# Fitting a minibinder to Arp2/3 subunit 5

The surface this binder covers is a stretch of helices where exposed hydrophobic side chains lie among charged ones, bordered by a loop from early in the chain and by the C-terminal tail. It belongs to actin-related protein 2/3 complex subunit 5, from Basidiomycota.

Target sequence: MSDNFRSIDIDQFDEDVLDESELIEQDPRSAAEVLSIAKQKAGQVRGFIGQGDTLSALSLVLQEPPYNSDAEEAKLATLQLLLDILNSTRATEITPTLKSLDLLQRDTLMKFLYKGLGKPELGASAVLLNWHEKVSLIRGSFPAS

Starting binder, 87 residues: SEEEELEAQIRNLKFILKMLKKLIKKTKKKIKEIIKKMKEEEEDEDEDEEEEEESKKYYKQLQFDLKFLVKMYELYSKLLKEKLKKQ

In silico complex, binder last:
Amino acid sequence: MSDNFRSIDIDQFDEDVLDESELIEQDPRSAAEVLSIAKQKAGQVRGFIGQGDTLSALSLVLQEPPYNSDAEEAKLATLQLLLDILNSTRATEITPTLKSLDLLQRDTLMKFLYKGLGKPELGASAVLLNWHEKVSLIRGSFPAS
Amino acid sequence: SEEEELEAQIRNLKFILKMLKKLIKKTKKKIKEIIKKMKEEEEDEDEDEEEEEESKKYYKQLQFDLKFLVKMYELYSKLLKEKLKKQ
Repeated sequence: MSDNFRSIDIDQFDEDVLDESELIEQDPRSAAEVLSIAKQKAGQVRGFIGQGDTLSALSLVLQEPPYNSDAEEAKLATLQLLLDILNSTRATEITPTLKSLDLLQRDTLMKFLYKGLGKPELGASAVLLNWHEKVSLIRGSFPAS
Repeated sequence: SEEEELEAQIRNLKFILKMLKKLIKKTKKKIKEIIKKMKEEEEDEDEDEEEEEESKKYYKQLQFDLKFLVKMYELYSKLLKEKLKKQ
């Protein structure tokens, strides 16, 4: 724990290297259970996209995401649902949608954006970075209250 | 053609790296700003303890973001280098 934030060298990083296990929340659900949930979400997300209801689609995908280490199929399926939502969202709707998310939802979204950026083969890197920039702009409003 | 597809891939990777560099620069700036704010909060005895804790949380989020963005920059730089070797 660094008590020394006045001396932090912002041009260098800590030796603490993020690994995949540090990104995984303690998830008590089985891999089969989280996969079933992801499939259930897929049907609902498709409906919300068809209605143009980006907020409902995002809220669903961001709810209890599959962080279990042995749930890779569910993780990829959920990430693909997110990409479908991001690709279907009109440019003018992005910022209002993000402002309607709570802090936990925004943090969860950011984690997904990073996960997607780590998979360049998905071909979604530009859209992921565009959304990352807009989330970062909203986060830049420091909460004083 | 295969040559045209490779050139398009290279252009796309250069664009992604430009976006990443912009985000890294913005994140570094935000880190400098929050460090300054936390210093002012530490020096002000009347400063709200909740506001100081929120500043520390935001600082940790920015550090995490910066680490990830740099890691992504390294990944996409490696991909670009590989594509340029094929050119």

The binder's first helix lies along target A126, L129 and E133, while its second runs from target F142 past Y114 to P120. Nothing here has been tested at the bench: all structures and effects on binding are model predictions. Each variant is built on, and compared with, the best design so far, called the reference. Replacements always refer to binder residues.

## The tail and the L129 helix

The first variant is Y58H+Q61H+L69I. Binder Y58 rests on target F142, Q61 grazes target R139, and L69 sits against target H132. Introduce all three and what you get is a large decline in predicted binding. H61 packs on R139 and I69 keeps H132, but H58 only brushes R139 and G140, and binder F64 loses target L18. Lost hydrophobic contact may be the cost, though no single replacement can be blamed.

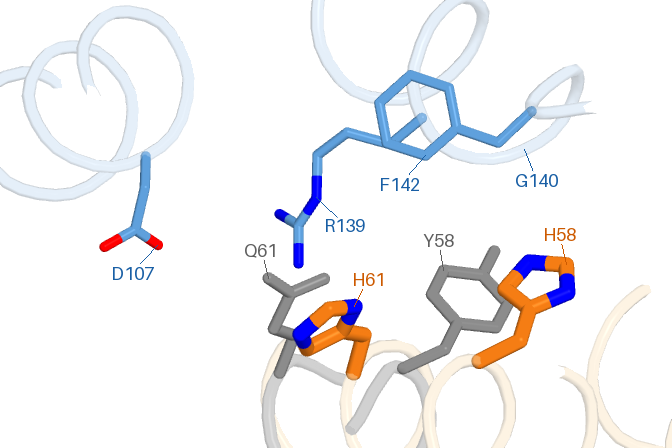
Y58H and Q61H near target R139, G140 and F142, with old side chains in gray, new ones in orange and target residues in blue. Here and below, any dashes link polar atoms that lie close in one sampled model; a bond that most other predictions lack is treated as absent in the text.

M19K replaces a first-helix methionine that lies on target A126 and L129. Compared with the reference, the binder carrying it shows a gain in predicted affinity. The pose shifts, and K19 gives up A126 but stays on L129 and forms a salt bridge with target E133. Lysine seems to suit this boundary because its carbon chain can cover the leucine while its charged tip reaches the glutamate. The M19K design becomes the reference.

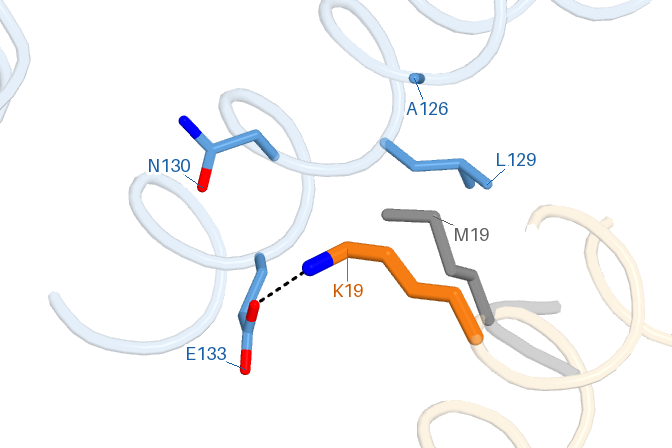
M19K beside target A126, L129 and E133.

E54M changes a glutamate that packs against P143 in the target's tail. It would seem that this leaves predicted affinity about where it was. M54 makes only glancing contact with the proline, so its hydrophobic side chain probably buries little. The reference keeps E54.

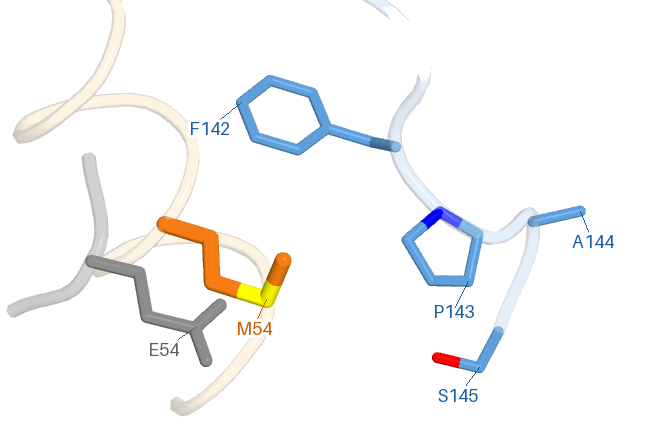
E54M next to target F142 and P143.

## The L129 helix and the Y114 patch

I16V+D65L+K67Q spans both binder helices. I16 covers target S125, A126 and L129; D65 hydrogen-bonds to target Y114 and pairs with R139; K67 skims target D14, V17 and L18. With these replacements, modelled binding appears greatly diminished. No reliable pose emerges, so there are no new contacts to read. Leucine cannot make either of the aspartate's polar bonds, a plausible cause, but the shorter valine or the glutamine could also contribute.

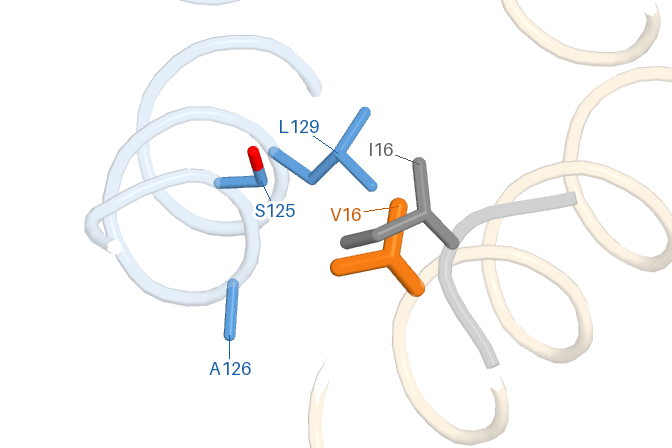
I16V by target S125, A126 and L129.

K19E reverses the charge of the lysine that lies across target L129 and pairs with E133. Make this replacement and the result is a steep fall in predicted binding. The model cannot place the binder with confidence. A likely explanation is that an attraction to E133 has become a repulsion between two carboxylates.

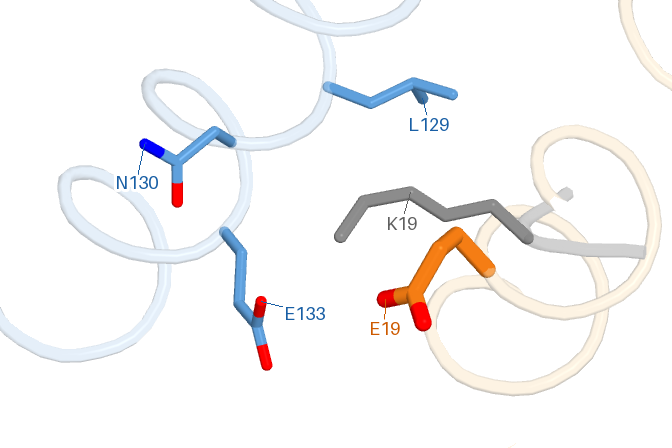
K19E with target L129, N130 and E133.

K19N+K67R changes that same salt-bridging lysine, along with the one that skims the target loop at D14, V17 and L18. Relative to the reference, this binder shows a large loss of computed affinity. R67 settles on V17, but N19 hardly reaches L129 and has no bridge to E133. A short, neutral side chain at 19 probably does neither of lysine's jobs, although the arginine's effect cannot be separated out.

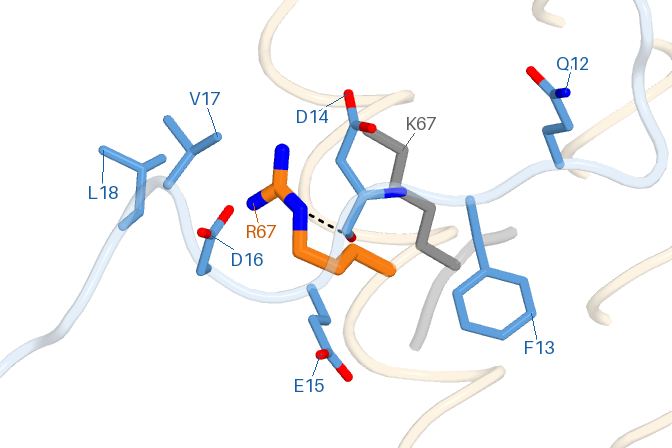
K67R along the target loop containing D14, V17 and L18.

In Y59F+D65L+F68Y, binder Y59 starts out just touching target I8, D65 bonds to target Y114 and R139, and F68 packs on Y114. The combination appears to leave predicted affinity far lower, with no trustworthy pose. Both variants containing D65L fare this way, which is consistent with a need for the aspartate, but neither tests it alone.

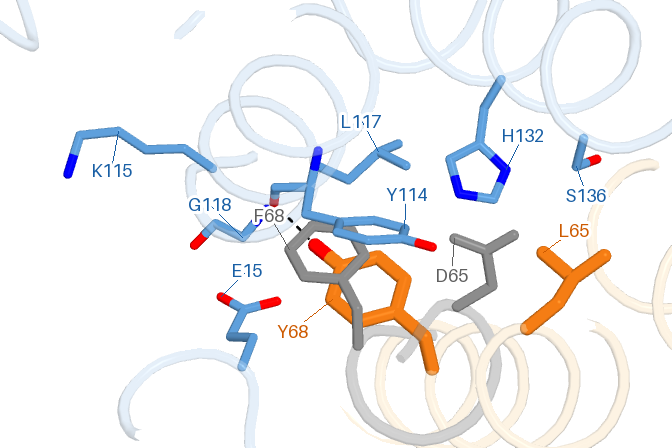
F68Y and D65L around target Y114, L117 and H132.

## Around P120 and E133

K57I+K67L+L79W introduces larger or more hydrophobic surfaces. Binder K57 grazes target S145, K67 skirts the D14 to L18 loop, and L79 rests on target P120. In their presence, predicted binding appears much weaker. I57 finds no stable partner, L67 packs on target F13, and W79 covers P120 and E121. These contacts do not explain the drop.

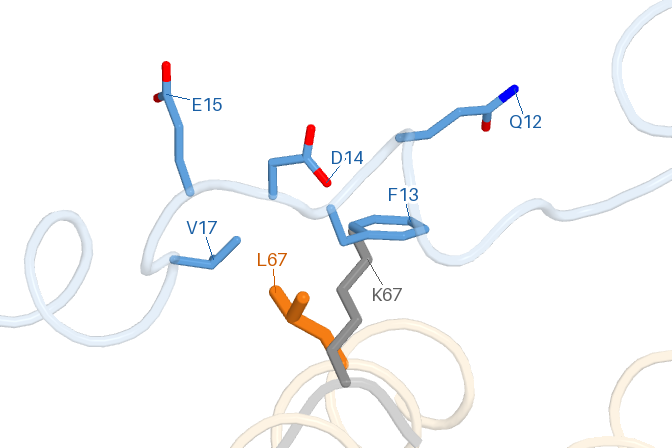
K67L near target F13, D14 and V17.

L23M+L75F alters a binder leucine on target E133 and another on target G118 and P120. Put both in and you get a sharp decline in modelled binding. The pose shifts, with M23 touching target L129, H132 and E133, and F75 touching target I10 and P120. The longer or bulkier side chains may push the binder out of a better fit; touching more residues is no guarantee of improvement.

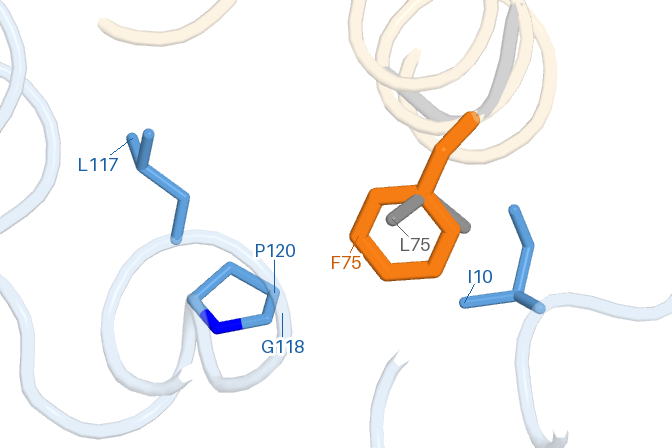
L75F near target I10, G118 and P120, with the old binder superimposed on the new pose.

F68Y+Y76L changes two aromatic residues. Binder F68 lies on target Y114, while Y76 packs on target P120 and S125 and hydrogen-bonds to both S125 and the backbone of L117. Against the reference, this variant shows a major loss of predicted affinity. Its placement is uncertain. Leucine has neither the ring nor the hydroxyl of Y76, though F68Y, seen only in combinations, may share responsibility.

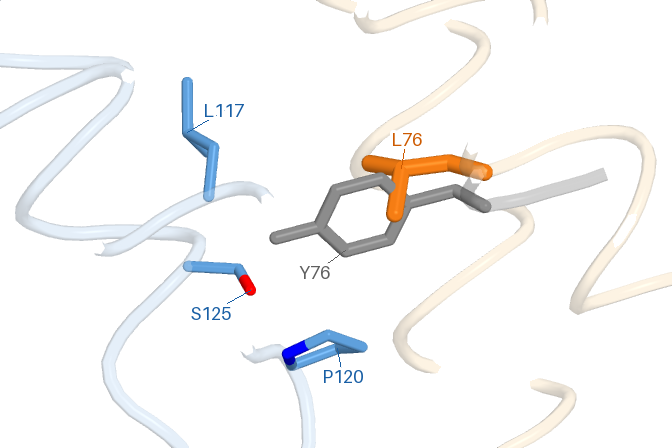
Y76L facing target L117, P120 and S125.

K19L puts a purely hydrophobic residue in place of the lysine touching target L129 and E133. It would seem to leave computed affinity lower, though less drastically than K19E. L19 still packs on L129, but the salt bridge is gone. The series suggests that packing is only part of the job here: methionine and leucine supply it, while lysine adds a complementary charge.

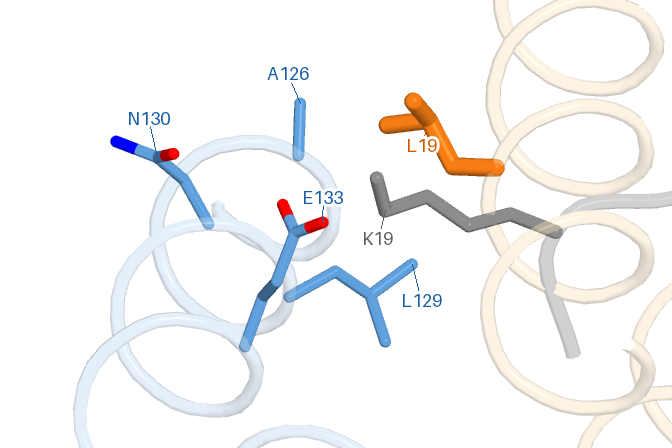
K19L alongside target A126, L129 and E133.

Y76W replaces only the tyrosine that rests on target P120 and bonds to L117 and S125. With tryptophan there, predicted binding appears severely diminished, and the model settles on no convincing pose. An aromatic ring alone is apparently insufficient. The site probably depends on tyrosine's size and precisely placed hydroxyl, which would also fit the result for the variant containing Y76L.

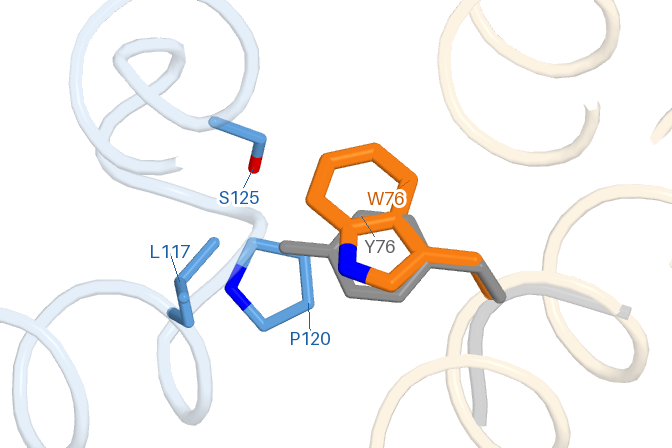
Y76W at target L117, P120 and S125, with the variant overlaid on the earlier design's pose.

## From R139 and F142 to Y114

Y58S trims a tyrosine that, in the current reference, lies on target G140. Introduce it and what follows is a large decline in predicted binding. S58 has no lasting contact with the target, and the pose shifts, bringing binder F15 onto target A126 and binder K67 onto target V17. Serine is probably too small to cover this spot, and the contacts gained elsewhere do not compensate.

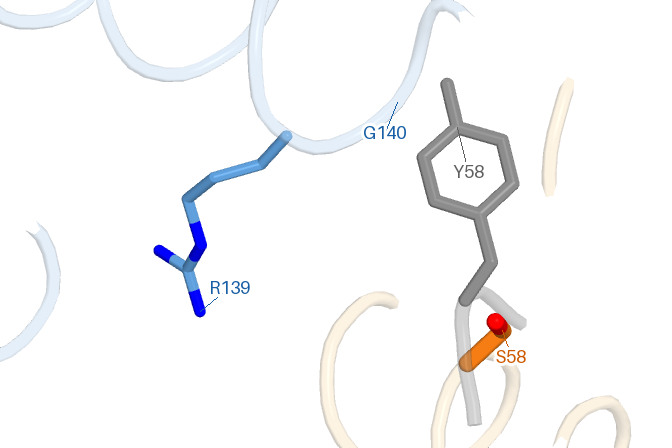
Y58S beside target R139 and G140.

K57Y+Y58L+Q61A reworks the same region, where binder K57 brushes target S145, Y58 lies on G140, and Q61 just reaches R139. In comparison to the reference, this binder shows a gain in modelled affinity. In a shifted pose, Y57 packs on target L103 and F142 and hydrogen-bonds to D107. L58 covers R139 and G140, A61 rests on R139, and binder E54 now meets F142.

Tyrosine plausibly suits a patch with two hydrophobic residues beside an acid, while leucine preserves the coverage that serine lacks. The credit belongs to the group, and all three replacements enter the reference.

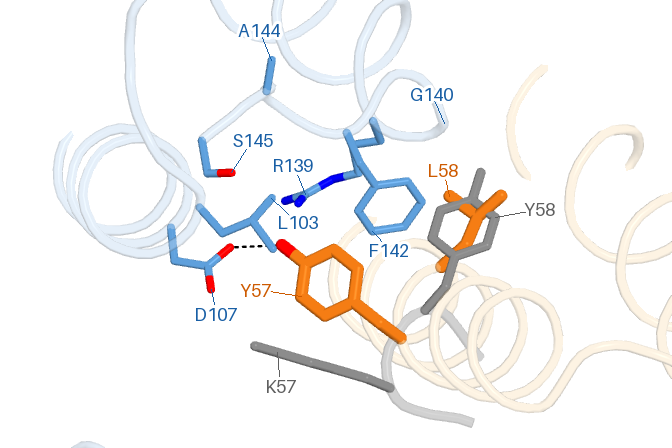
K57Y and Y58L among target L103, D107, R139, G140 and F142.

K56R+F68M pairs a lysine that has no consistent target contact with a phenylalanine now touching target Y114, L117 and H132. It would seem that the pair leaves predicted affinity higher. R56 also stays clear of the target, and M68 packs only on Y114. Flexible methionine might fit more easily than a rigid ring, but the contacts offer no clear explanation, and an indirect effect of arginine remains possible. Both are carried forward.

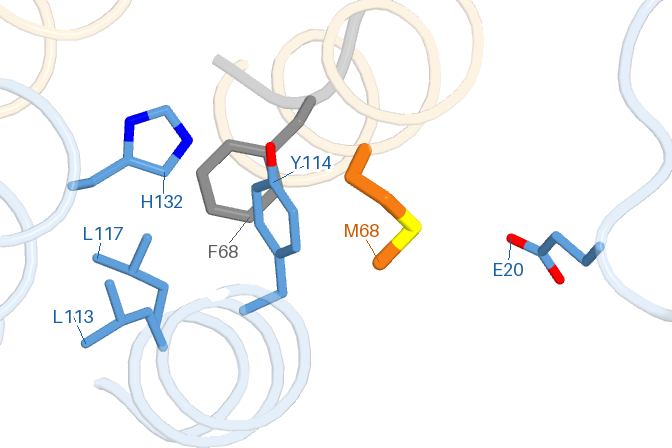
F68M near target Y114, L117 and H132.

E54M returns in a new setting, with the glutamate now against target F142. In its presence, computed binding appears essentially unaffected. M54 packs on target L103 and F142, but the pose shifts and binder Y57 loses F142. One contact may simply be traded for another, and E54 stays.

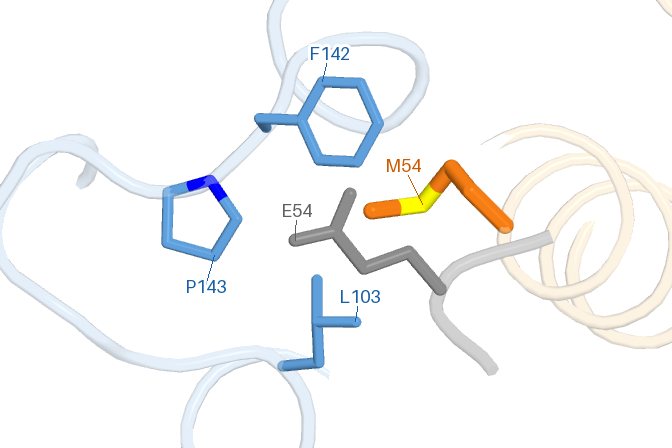
E54M with target L103, F142 and P143.

In Y57F+E74D+L79M, binder Y57 begins on target L103 and F142 with its hydrogen bond to D107, E74 has no regular partner, and L79 lies on target P120. Introduce these and you get a decline in predicted binding. F57 retains only L103, binder E54 loses F142, and L58 loses G140. M79 keeps P120, D74 forms a salt bridge with target R6, and binder K21, I24 and K25 pick up target F5. Removing the hydroxyl may loosen the binder near the tail, though the other replacements confound that reading.

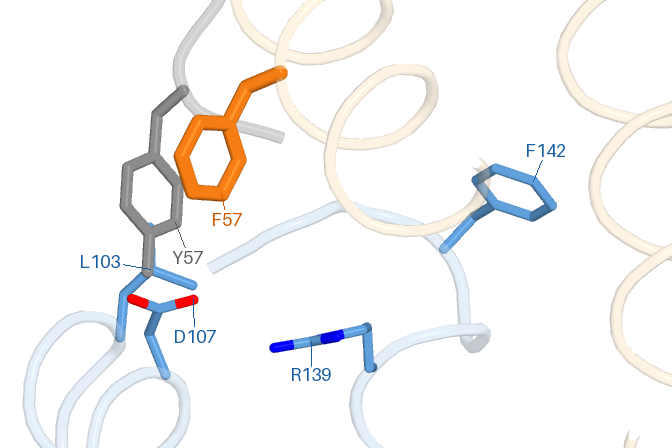
Y57F near target L103, D107 and F142.

## The whole interface

The best design carries M19K+K56R+K57Y+Y58L+Q61A+F68M. It is predicted to bind far better than the starting binder, with a confidently modelled interface.

Final binder: SEEEELEAQIRNLKFILKKLKKLIKKTKKKIKEIIKKMKEEEEDEDEDEEEEEESRYLYKALQFDLKMLVKMYELYSKLLKEKLKKQ

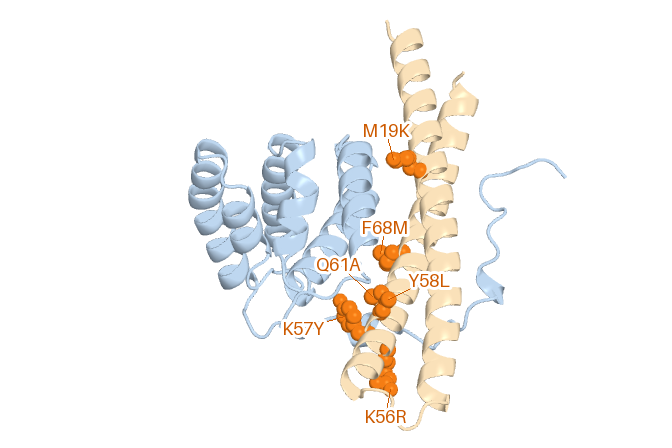
The final complex, with the target in pale blue, the binder in pale orange and side chains that differ from the start as orange spheres.

On the binder's first helix, the predictions favor hydrophobic I16 and L20 over target L129, and a long, positive side chain at 19 that reaches target E133 alongside binder K26. On the second, they favor tyrosine at 76, bonding to target L117 and S125, with binder M72, L75 and L79 covering the surface from L117 to P120. Around target Y114, the best design has hydrophobic F64, M68 and L69, plus D65, which also pairs with target R139.

Toward the tail, the favored combination is tyrosine at 57 for target L103, D107 and F142, leucine at 58, and alanine at 61. Binder position 54 accepts glutamate or methionine about equally.

The clearest things to avoid, according to the predictions, are an acid or a loss of charge at 19, tryptophan at 76 and a side chain as small as serine at 58. Leucine at 65, tyrosine at 68 and bulky rings at 75 or 79 are also suspect, though they appear only alongside other replacements. Above all, the modelled surface rewards side chains that cover a hydrophobic patch while placing a polar tip on the partner beside it.